Researcher: How can a small helical binder grip a surface where exposed aromatic rings lie beside acidic side chains and open backbone? The site belongs to the bacterial XisI protein.

Target: MDKLLKYKTLVKEVLASYARQGAVEPDSKEHLETQLLFDDTNLHYQVLRIGWQGIQNTFSVIFHIDIKDGKIWVQRNISDYDIIGDLEAKGIPKEDIVLAFYSPKMRPYTGYAEA

Starting minibinder: MSRRERRRRAFRRLLRKLAAAMEAGDPARVSDDGLTPEERRVLRNFDGPGRLDEYLDDPEEAAYYRRVLWED

Predicted complex (target, then binder):
């Protein structure tokens, strides 16, 4: 399988799996929706949580992943769920994962790719 | 100890180790043997300086780590 096609498939699979787990409260007072925004042309993949919790408006990007230069760039990851661990378990090596939410100065210290 | 409390402790240990490694200029200090599995998991699941206040109760401590780890 082509590496880019493999990485697109795996990223979407992991994000969609997360979103399915979060979709199960139809009787909740919370009017929150989890949305998947997948751009296979420009290689941007997001999971959002949008809506209202009482009088509080929520518009939150939970995950944002880009694929560029043959690597997975994790730009945002604010869940307690270990999606990066899932990506590694599916065979993506650390050398192909960039923890982009750390500064370039800090990335050499993460054990993941710098870029 | 709750899962949340354990994660907060691991987060504080991780920040301390990263800052020390960066001050020394020595990434090997935080290689495979340098972080516990829980600390490495926290490393993978943190969204930058915007969440420091969720994990650190002391605003001066949060400001210190923000400067050391994210700012020049």
């Amino acid at each position: 399988m082509d590496k880019l096609l493999k990485y697109k498939t795996l990223v979407k699979e992991v994000l969609a799996s997360y979103a399915r787990q979060g979709a199960v409260e139809p009787d909740s007072k919370e009017h929150l929706e989890t949305q998947l925004l997948f751009d296979d042309t420009n290689l941007h993949y997001q999971v959002l949580r949008i809506g209202w919790q009482g009088i509080q408006n929520t518009f939150s990007v939970i995950f944002h992943i880009d694929i560029k230069d043959g690597k997975i760039w994790v730009q945002r990851n604010i869940s307690d769920y270990d999606i990066i661990g899932d990506l590694e378990a599916k065979g993506i090596p650390k050398e192909d994962i960039v923890l982009a939410f750390y500064s370039p100065k800090m990335r050499p210290y993460t054990g993941y790719a710098e870029a | 100890m709750s899962r949340r409390e354990r994660r907060r402790r691991a987060f504080r240990r991780l920040l301390r180790k990263l800052a020390a490694a960066m001050e020394a200029g020595d990434p090997a200090r935080v290689s495979d043997d340098g972080l516990t599995p829980e600390e490495r998991r926290v490393l993978r699941n943190f969204d930058g300086p915007g969440r420091l206040d969720e994990y650190l109760d002391d605003p001066e401590e949060a400001a210190y780590y923000r400067r050391v780890l994210w700012e020049d």

Modeller: It has to cover the greasy parts while giving the polar groups partners. Every structure and outcome here is computed, and none is measured. Residues numbered up to 72 are the binder's, and all the higher numbers we discuss are the target's.

Researcher: The first round makes Asp26→Val, Arg44→Tyr and Val68→Tyr. What do the original residues touch, and what happens?

Modeller: Asp26 grazes Tyr109, Arg44 pairs with Asp82 and lies against Ile84 and Tyr112, and Val68 hydrogen-bonds through backbone to Lys105. The variant scores far below the start, with no reliable placement. Losing arginine's charge may matter, but the changes cannot be separated.

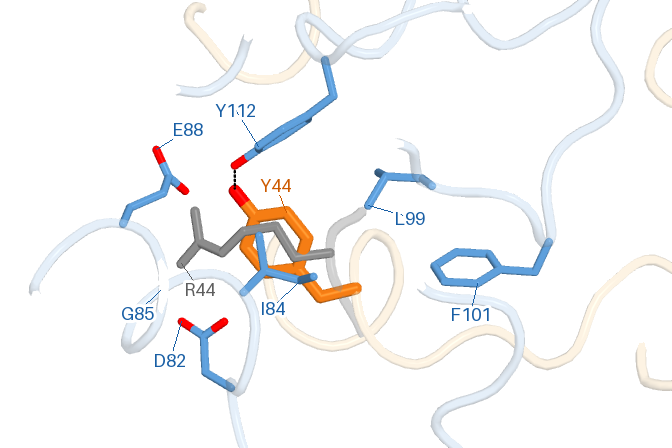
Arg44→Tyr near Asp82, Ile84 and Tyr112, with old side chains gray, new ones orange and target residues blue. Only one of the repeated predictions is pictured each time, with dashes for its possible hydrogen bonds; the discussion ignores those that don't recur across predictions.

Researcher: What about Leu43→Val with Glu71→Arg? Leu43, in helix 2, rests on Tyr102 and Thr110, and Glu71 makes a backbone hydrogen bond to Lys105.

Modeller: Predicted binding is much weaker. Valine keeps a backbone bond to Tyr102 but no longer packs against it, probably being too short. Arg71 only brushes Lys105, whose charge it shares.

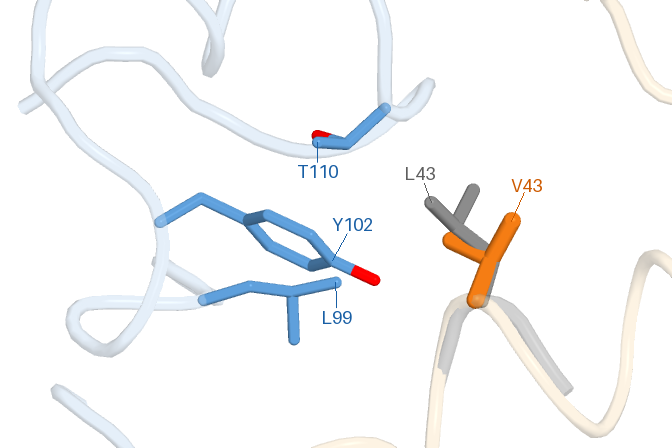
Leu43→Val beside Tyr102 and Thr110.

Researcher: Arg41 and Asp47 form salt bridges with Asp82 and Arg76, respectively. How do Arg41→His and Asp47→Ser fare?

Modeller: They score below the start. His41 bonds to the Asp80 backbone and Ser47 skims Asn77 and Phe101, which apparently does not replace the lost charge pairing.

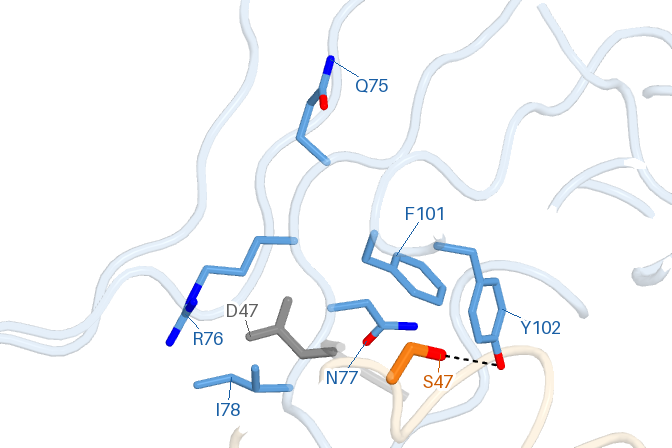
Asp47→Ser near Arg76, Asn77 and Phe101.

Researcher: And Phe46→Trp with Leu69→Pro? Phe46 leans on Tyr102, while Leu69, in helix 4, covers Met106 and bonds through backbone to Ser103.

Modeller: The pair is predicted to bind far more weakly. Trp46 still meets Tyr102, but Pro69 loses steady contact. Proline has no backbone NH to donate and may distort the helix.

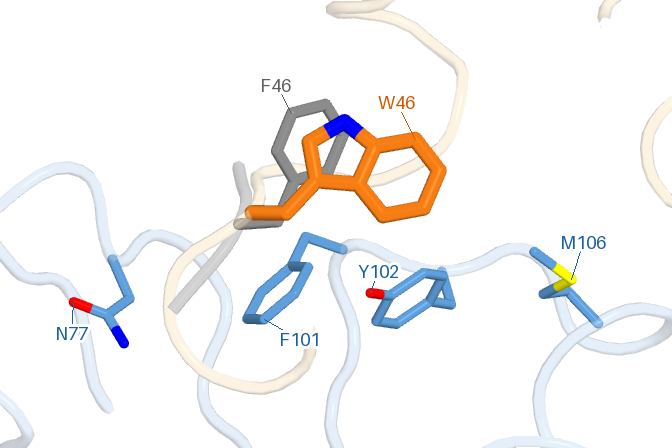
Phe46→Trp near Phe101 and Tyr102.

Researcher: Next come Val68→Leu and Trp70→Phe. Val68 has its Lys105 bond, and Trp70 packs on Tyr102 and bonds to the Phe101 backbone.

Modeller: This scores above the start and becomes the parent sequence. Leu68 makes only light contact, while Phe70 packs against both Phe101 and Tyr102. Leu69 gains Tyr102 packing and a backbone-to-backbone bond with Ser103. Helix 4 seems better seated, though neither change can take sole credit.

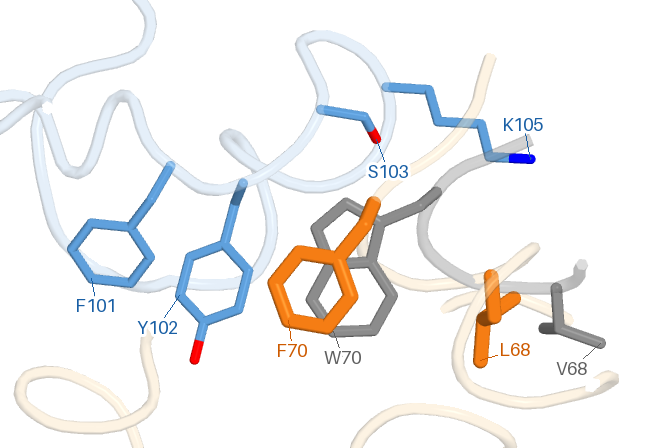
Trp70→Phe and Val68→Leu near Phe101, Tyr102, Ser103 and Lys105.

Researcher: From that parent, what of Arg44→Pro, Arg51→Asn and Leu68→Val? Arg44 now pairs with Asp82 and Glu88, Arg51 pairs with Asp80, and Leu68 grazes Ser103, Lys105 and Met106.

Modeller: The result falls far below the parent, and the binder shifts position. Val68 regains its Lys105 bond, but Pro44 and Asn51 make no lasting contact. The acidic patch probably needs the positive partners it has lost.

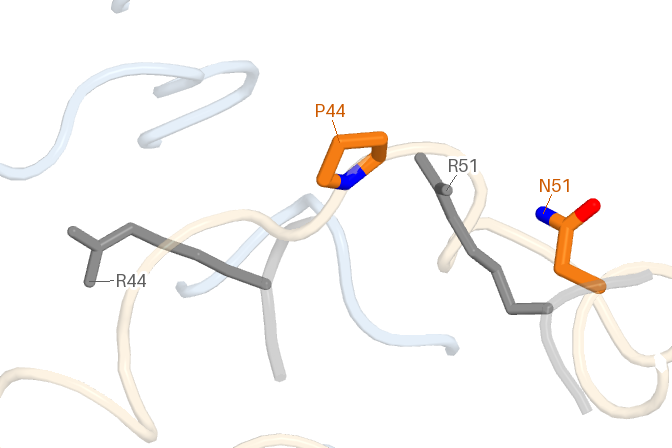
Arg44→Pro and Arg51→Asn, with the old binder laid onto the new pose and no target residue near enough to draw.

Researcher: How about Asp26→Tyr and Arg41→Pro? Asp26 still brushes Tyr109, and Arg41 lies against Asp82.

Modeller: Binding is predicted to weaken sharply. Both replacements keep those contacts, but Arg40 loses its bond to the Thr110 backbone and Asn45 its bond to Asp82. Proline may be disturbing helix 2, which carries both.

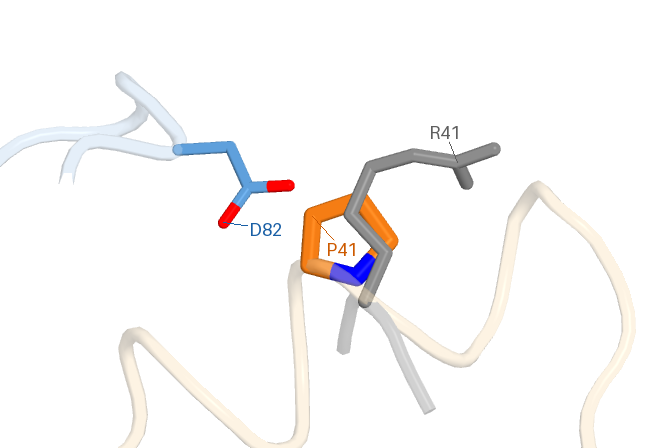
Arg41→Pro beside Asp82.

Researcher: Consider Leu43→Ala, Arg67→Ile and Leu68→Ile. Leu43 sits on Tyr102 and Thr110, and the other two lightly touch Lys105.

Modeller: That scores far below the parent, and no trustworthy pose emerges. Alanine plausibly leaves the Tyr102 ring uncovered, as valine does, although either isoleucine could contribute.

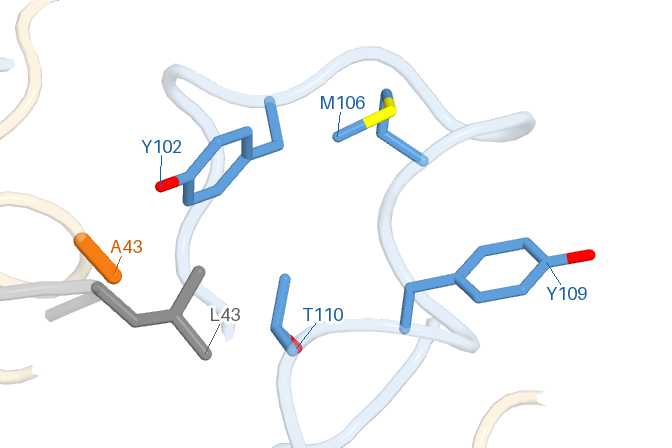
Leu43→Ala near Tyr102 and Thr110.

Researcher: What do Phe46→Leu and Asp72→Asn do? Phe46 contacts Tyr102, and the terminal Asp72 skims Ser103, Pro104 and Lys105.

Modeller: They score about level with the parent, which stays. Leu46 still packs on Tyr102, so a ring seems unnecessary there. Asn72 bonds to Ser103 and rests on Lys105, but Arg7 loses a salt bridge to Asp80, perhaps offsetting this.

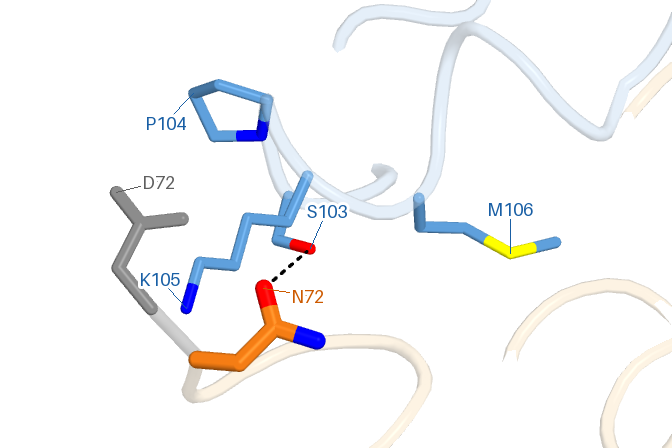
Asp72→Asn near Ser103, Pro104 and Lys105.

Researcher: And Arg40→Thr with Glu71→Asp, where the old residues bond to Thr110 and Lys105?

Modeller: This variant is predicted to bind more weakly. Thr40 loses contact, presumably lacking arginine's reach to the Thr110 backbone. Asp71 switches its backbone bond to Ser103.

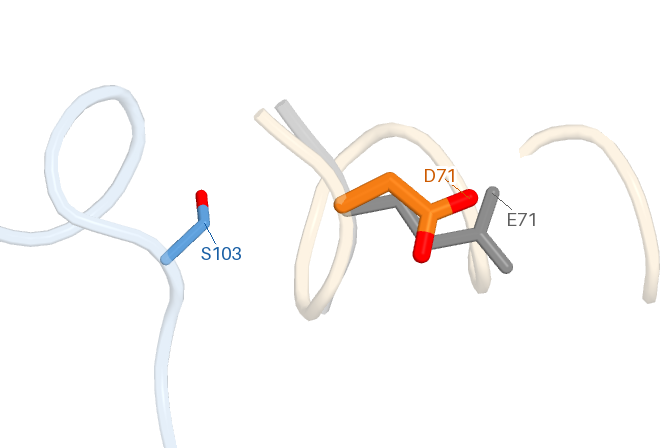
Glu71→Asp beside Ser103.

Researcher: Ala21, in helix 1, packs on Tyr109, and Gly25 in the following loop just touches it. What happens with Ala21→Phe and Gly25→Val?

Modeller: The score drops far below the parent's, with no dependable pose. Phenylalanine may crowd Tyr109, or valine may strain a turn that suits glycine.

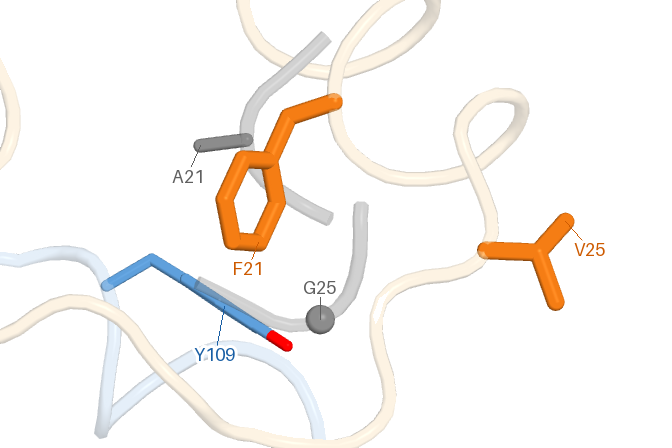
Ala21→Phe and Gly25→Val around Tyr109.

Researcher: What about Arg7→Asn, Leu68→Val and Glu71→Ala? Arg7 pairs with Asp80, Leu68 grazes the stretch around Lys105, and Glu71 bonds to that lysine.

Modeller: Predicted binding is weaker. Asn7 and Val68 lose steady contact, and Ala71 merely brushes Lys105. Arg51 lets go of Asp80, and Leu69 loses its Tyr102 packing and backbone-to-backbone bond, suggesting that both regions loosen.

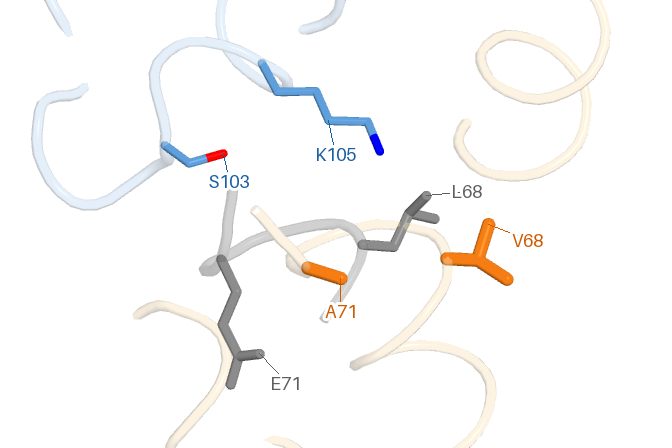
Leu68→Val and Glu71→Ala near Ser103 and Lys105.

Researcher: Leu43 and Phe70 both pack on Tyr102, and Phe70 also on Phe101. How do Leu43→Asp and Phe70→Val come out?

Modeller: Far below the parent, with the binder's placement uncertain. Burying a carboxylate against an aromatic ring is likely costly, and valine offers much less surface than phenylalanine.

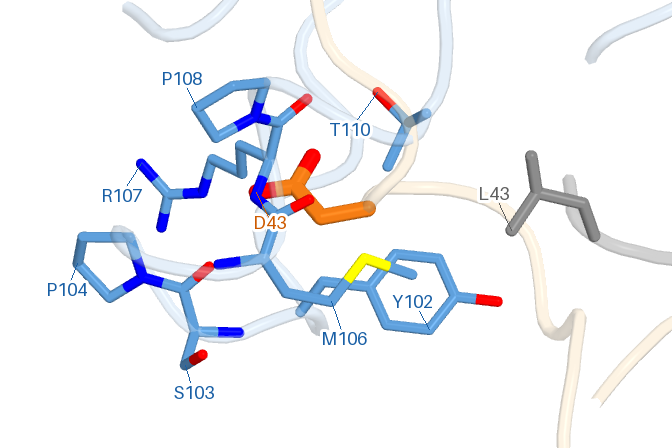
Leu43→Asp near Tyr102 and Thr110, with the variant laid onto the earlier design's pose.

Researcher: Now take Phe11→Val, Phe46→Leu and Asp72→Asn. Phe11 has no steady target contact, Phe46 meets Tyr102, and Asp72 skims Ser103 through Lys105.

Modeller: This is predicted to bind more tightly, and all three changes enter the parent sequence. Leu46 grazes Phe101 and Tyr102, and Asn72 rests on Lys105. Arg44 gains a bond to Tyr112, while Asn45 trades Asp82 for the Tyr81 backbone. Since the other two changes alone score level, Phe11→Val makes the difference in this combination. Val11 has no steady target contact either, so the effect is presumably indirect.

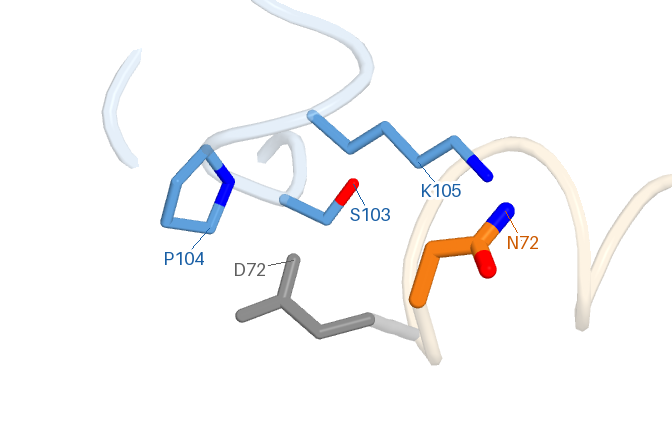
Asp72→Asn near Ser103, Pro104 and Lys105.

Researcher: What follows from Arg40→Leu, Arg51→Ser and Leu68→Ala? Arg40 bonds to the Thr110 backbone, Arg51 holds Asp80 and the Ile78 backbone, and Leu68 brushes Ser103 and Met106.

Modeller: They score far below the new parent. Ala68 keeps its light contacts, but Leu40 and Ser51 disengage. Long, charged hydrogen-bond donors seem to suit those positions better.

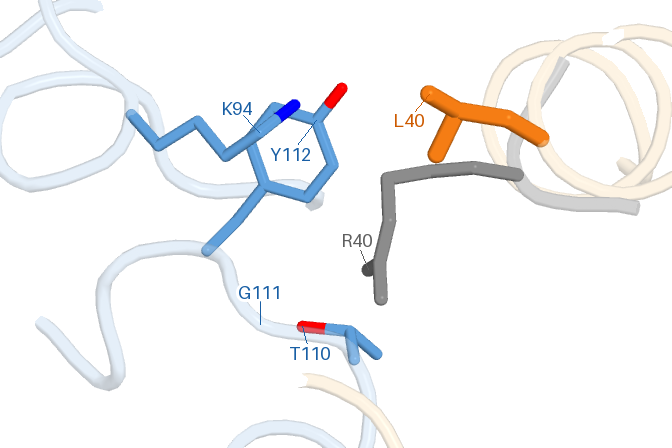
Arg40→Leu near Thr110 and Tyr112.

Researcher: And Arg44→Asp, Asp47→Glu and Phe70→Asn? Arg44 pairs with Asp82 and Glu88, Asp47 lies against Asn77, Ile78 and Phe101, and Phe70 covers Phe101 and Tyr102.

Modeller: Much weaker binding is predicted. Glu47 pairs with Arg76, but Asp44 puts a negative charge beside Asp82, and Asn70 only grazes Ser103. Repulsion and lost aromatic packing probably outweigh the new salt bridge.

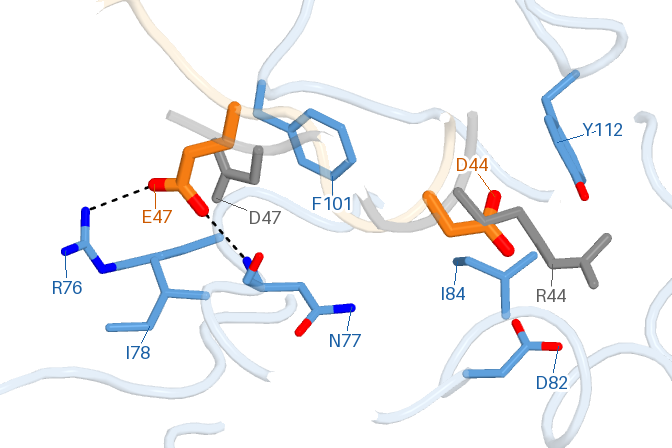
Arg44→Asp and Asp47→Glu near Arg76, Asp82, Ile84 and Phe101.

Researcher: Which design is best overall?

Modeller: The one carrying Phe11→Val, Phe46→Leu, Val68→Leu, Trp70→Phe and Asp72→Asn. It scores far above the start, with a confidently predicted interface.

Final sequence: MSRRERRRRAVRRLLRKLAAAMEAGDPARVSDDGLTPEERRVLRNLDGPGRLDEYLDDPEEAAYYRRLLFEN

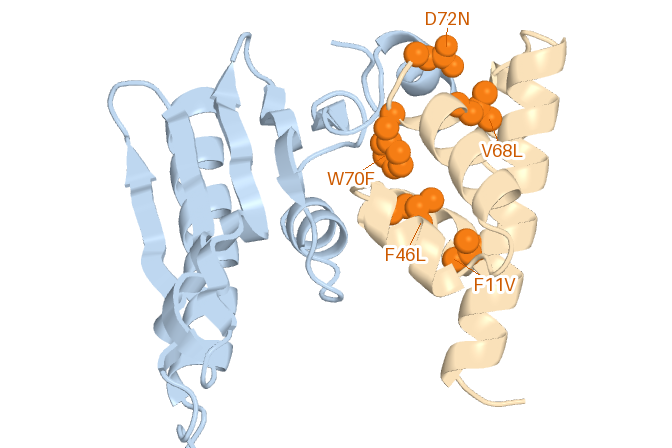
The final complex, with the target pale blue, the binder pale orange and side chains that differ from the start as orange spheres.

Researcher: So what does this target want?

Modeller: The predictions favor hydrophobic cover for Phe101, Tyr102 and Met106, supplied by Leu43, Leu69 and Phe70, with Leu69's backbone free to bond to Ser103. Around Tyr109 they favor a small Ala21 alongside Met22, Pro27 and Val30. On the polar side, they favor Arg44 facing Asp82 and Glu88, Arg51 facing Asp80, Arg40 reaching the Thr110 backbone, and Asn45 and Asp47 bonding to nearby target backbone.

They disfavor prolines in helices 2 and 4, small or polar residues at 43 and 70, added bulk at 21 and 25, and negative charge at 44. Because the changes come in groups, these preferences are inferences, strongest where several rounds agree.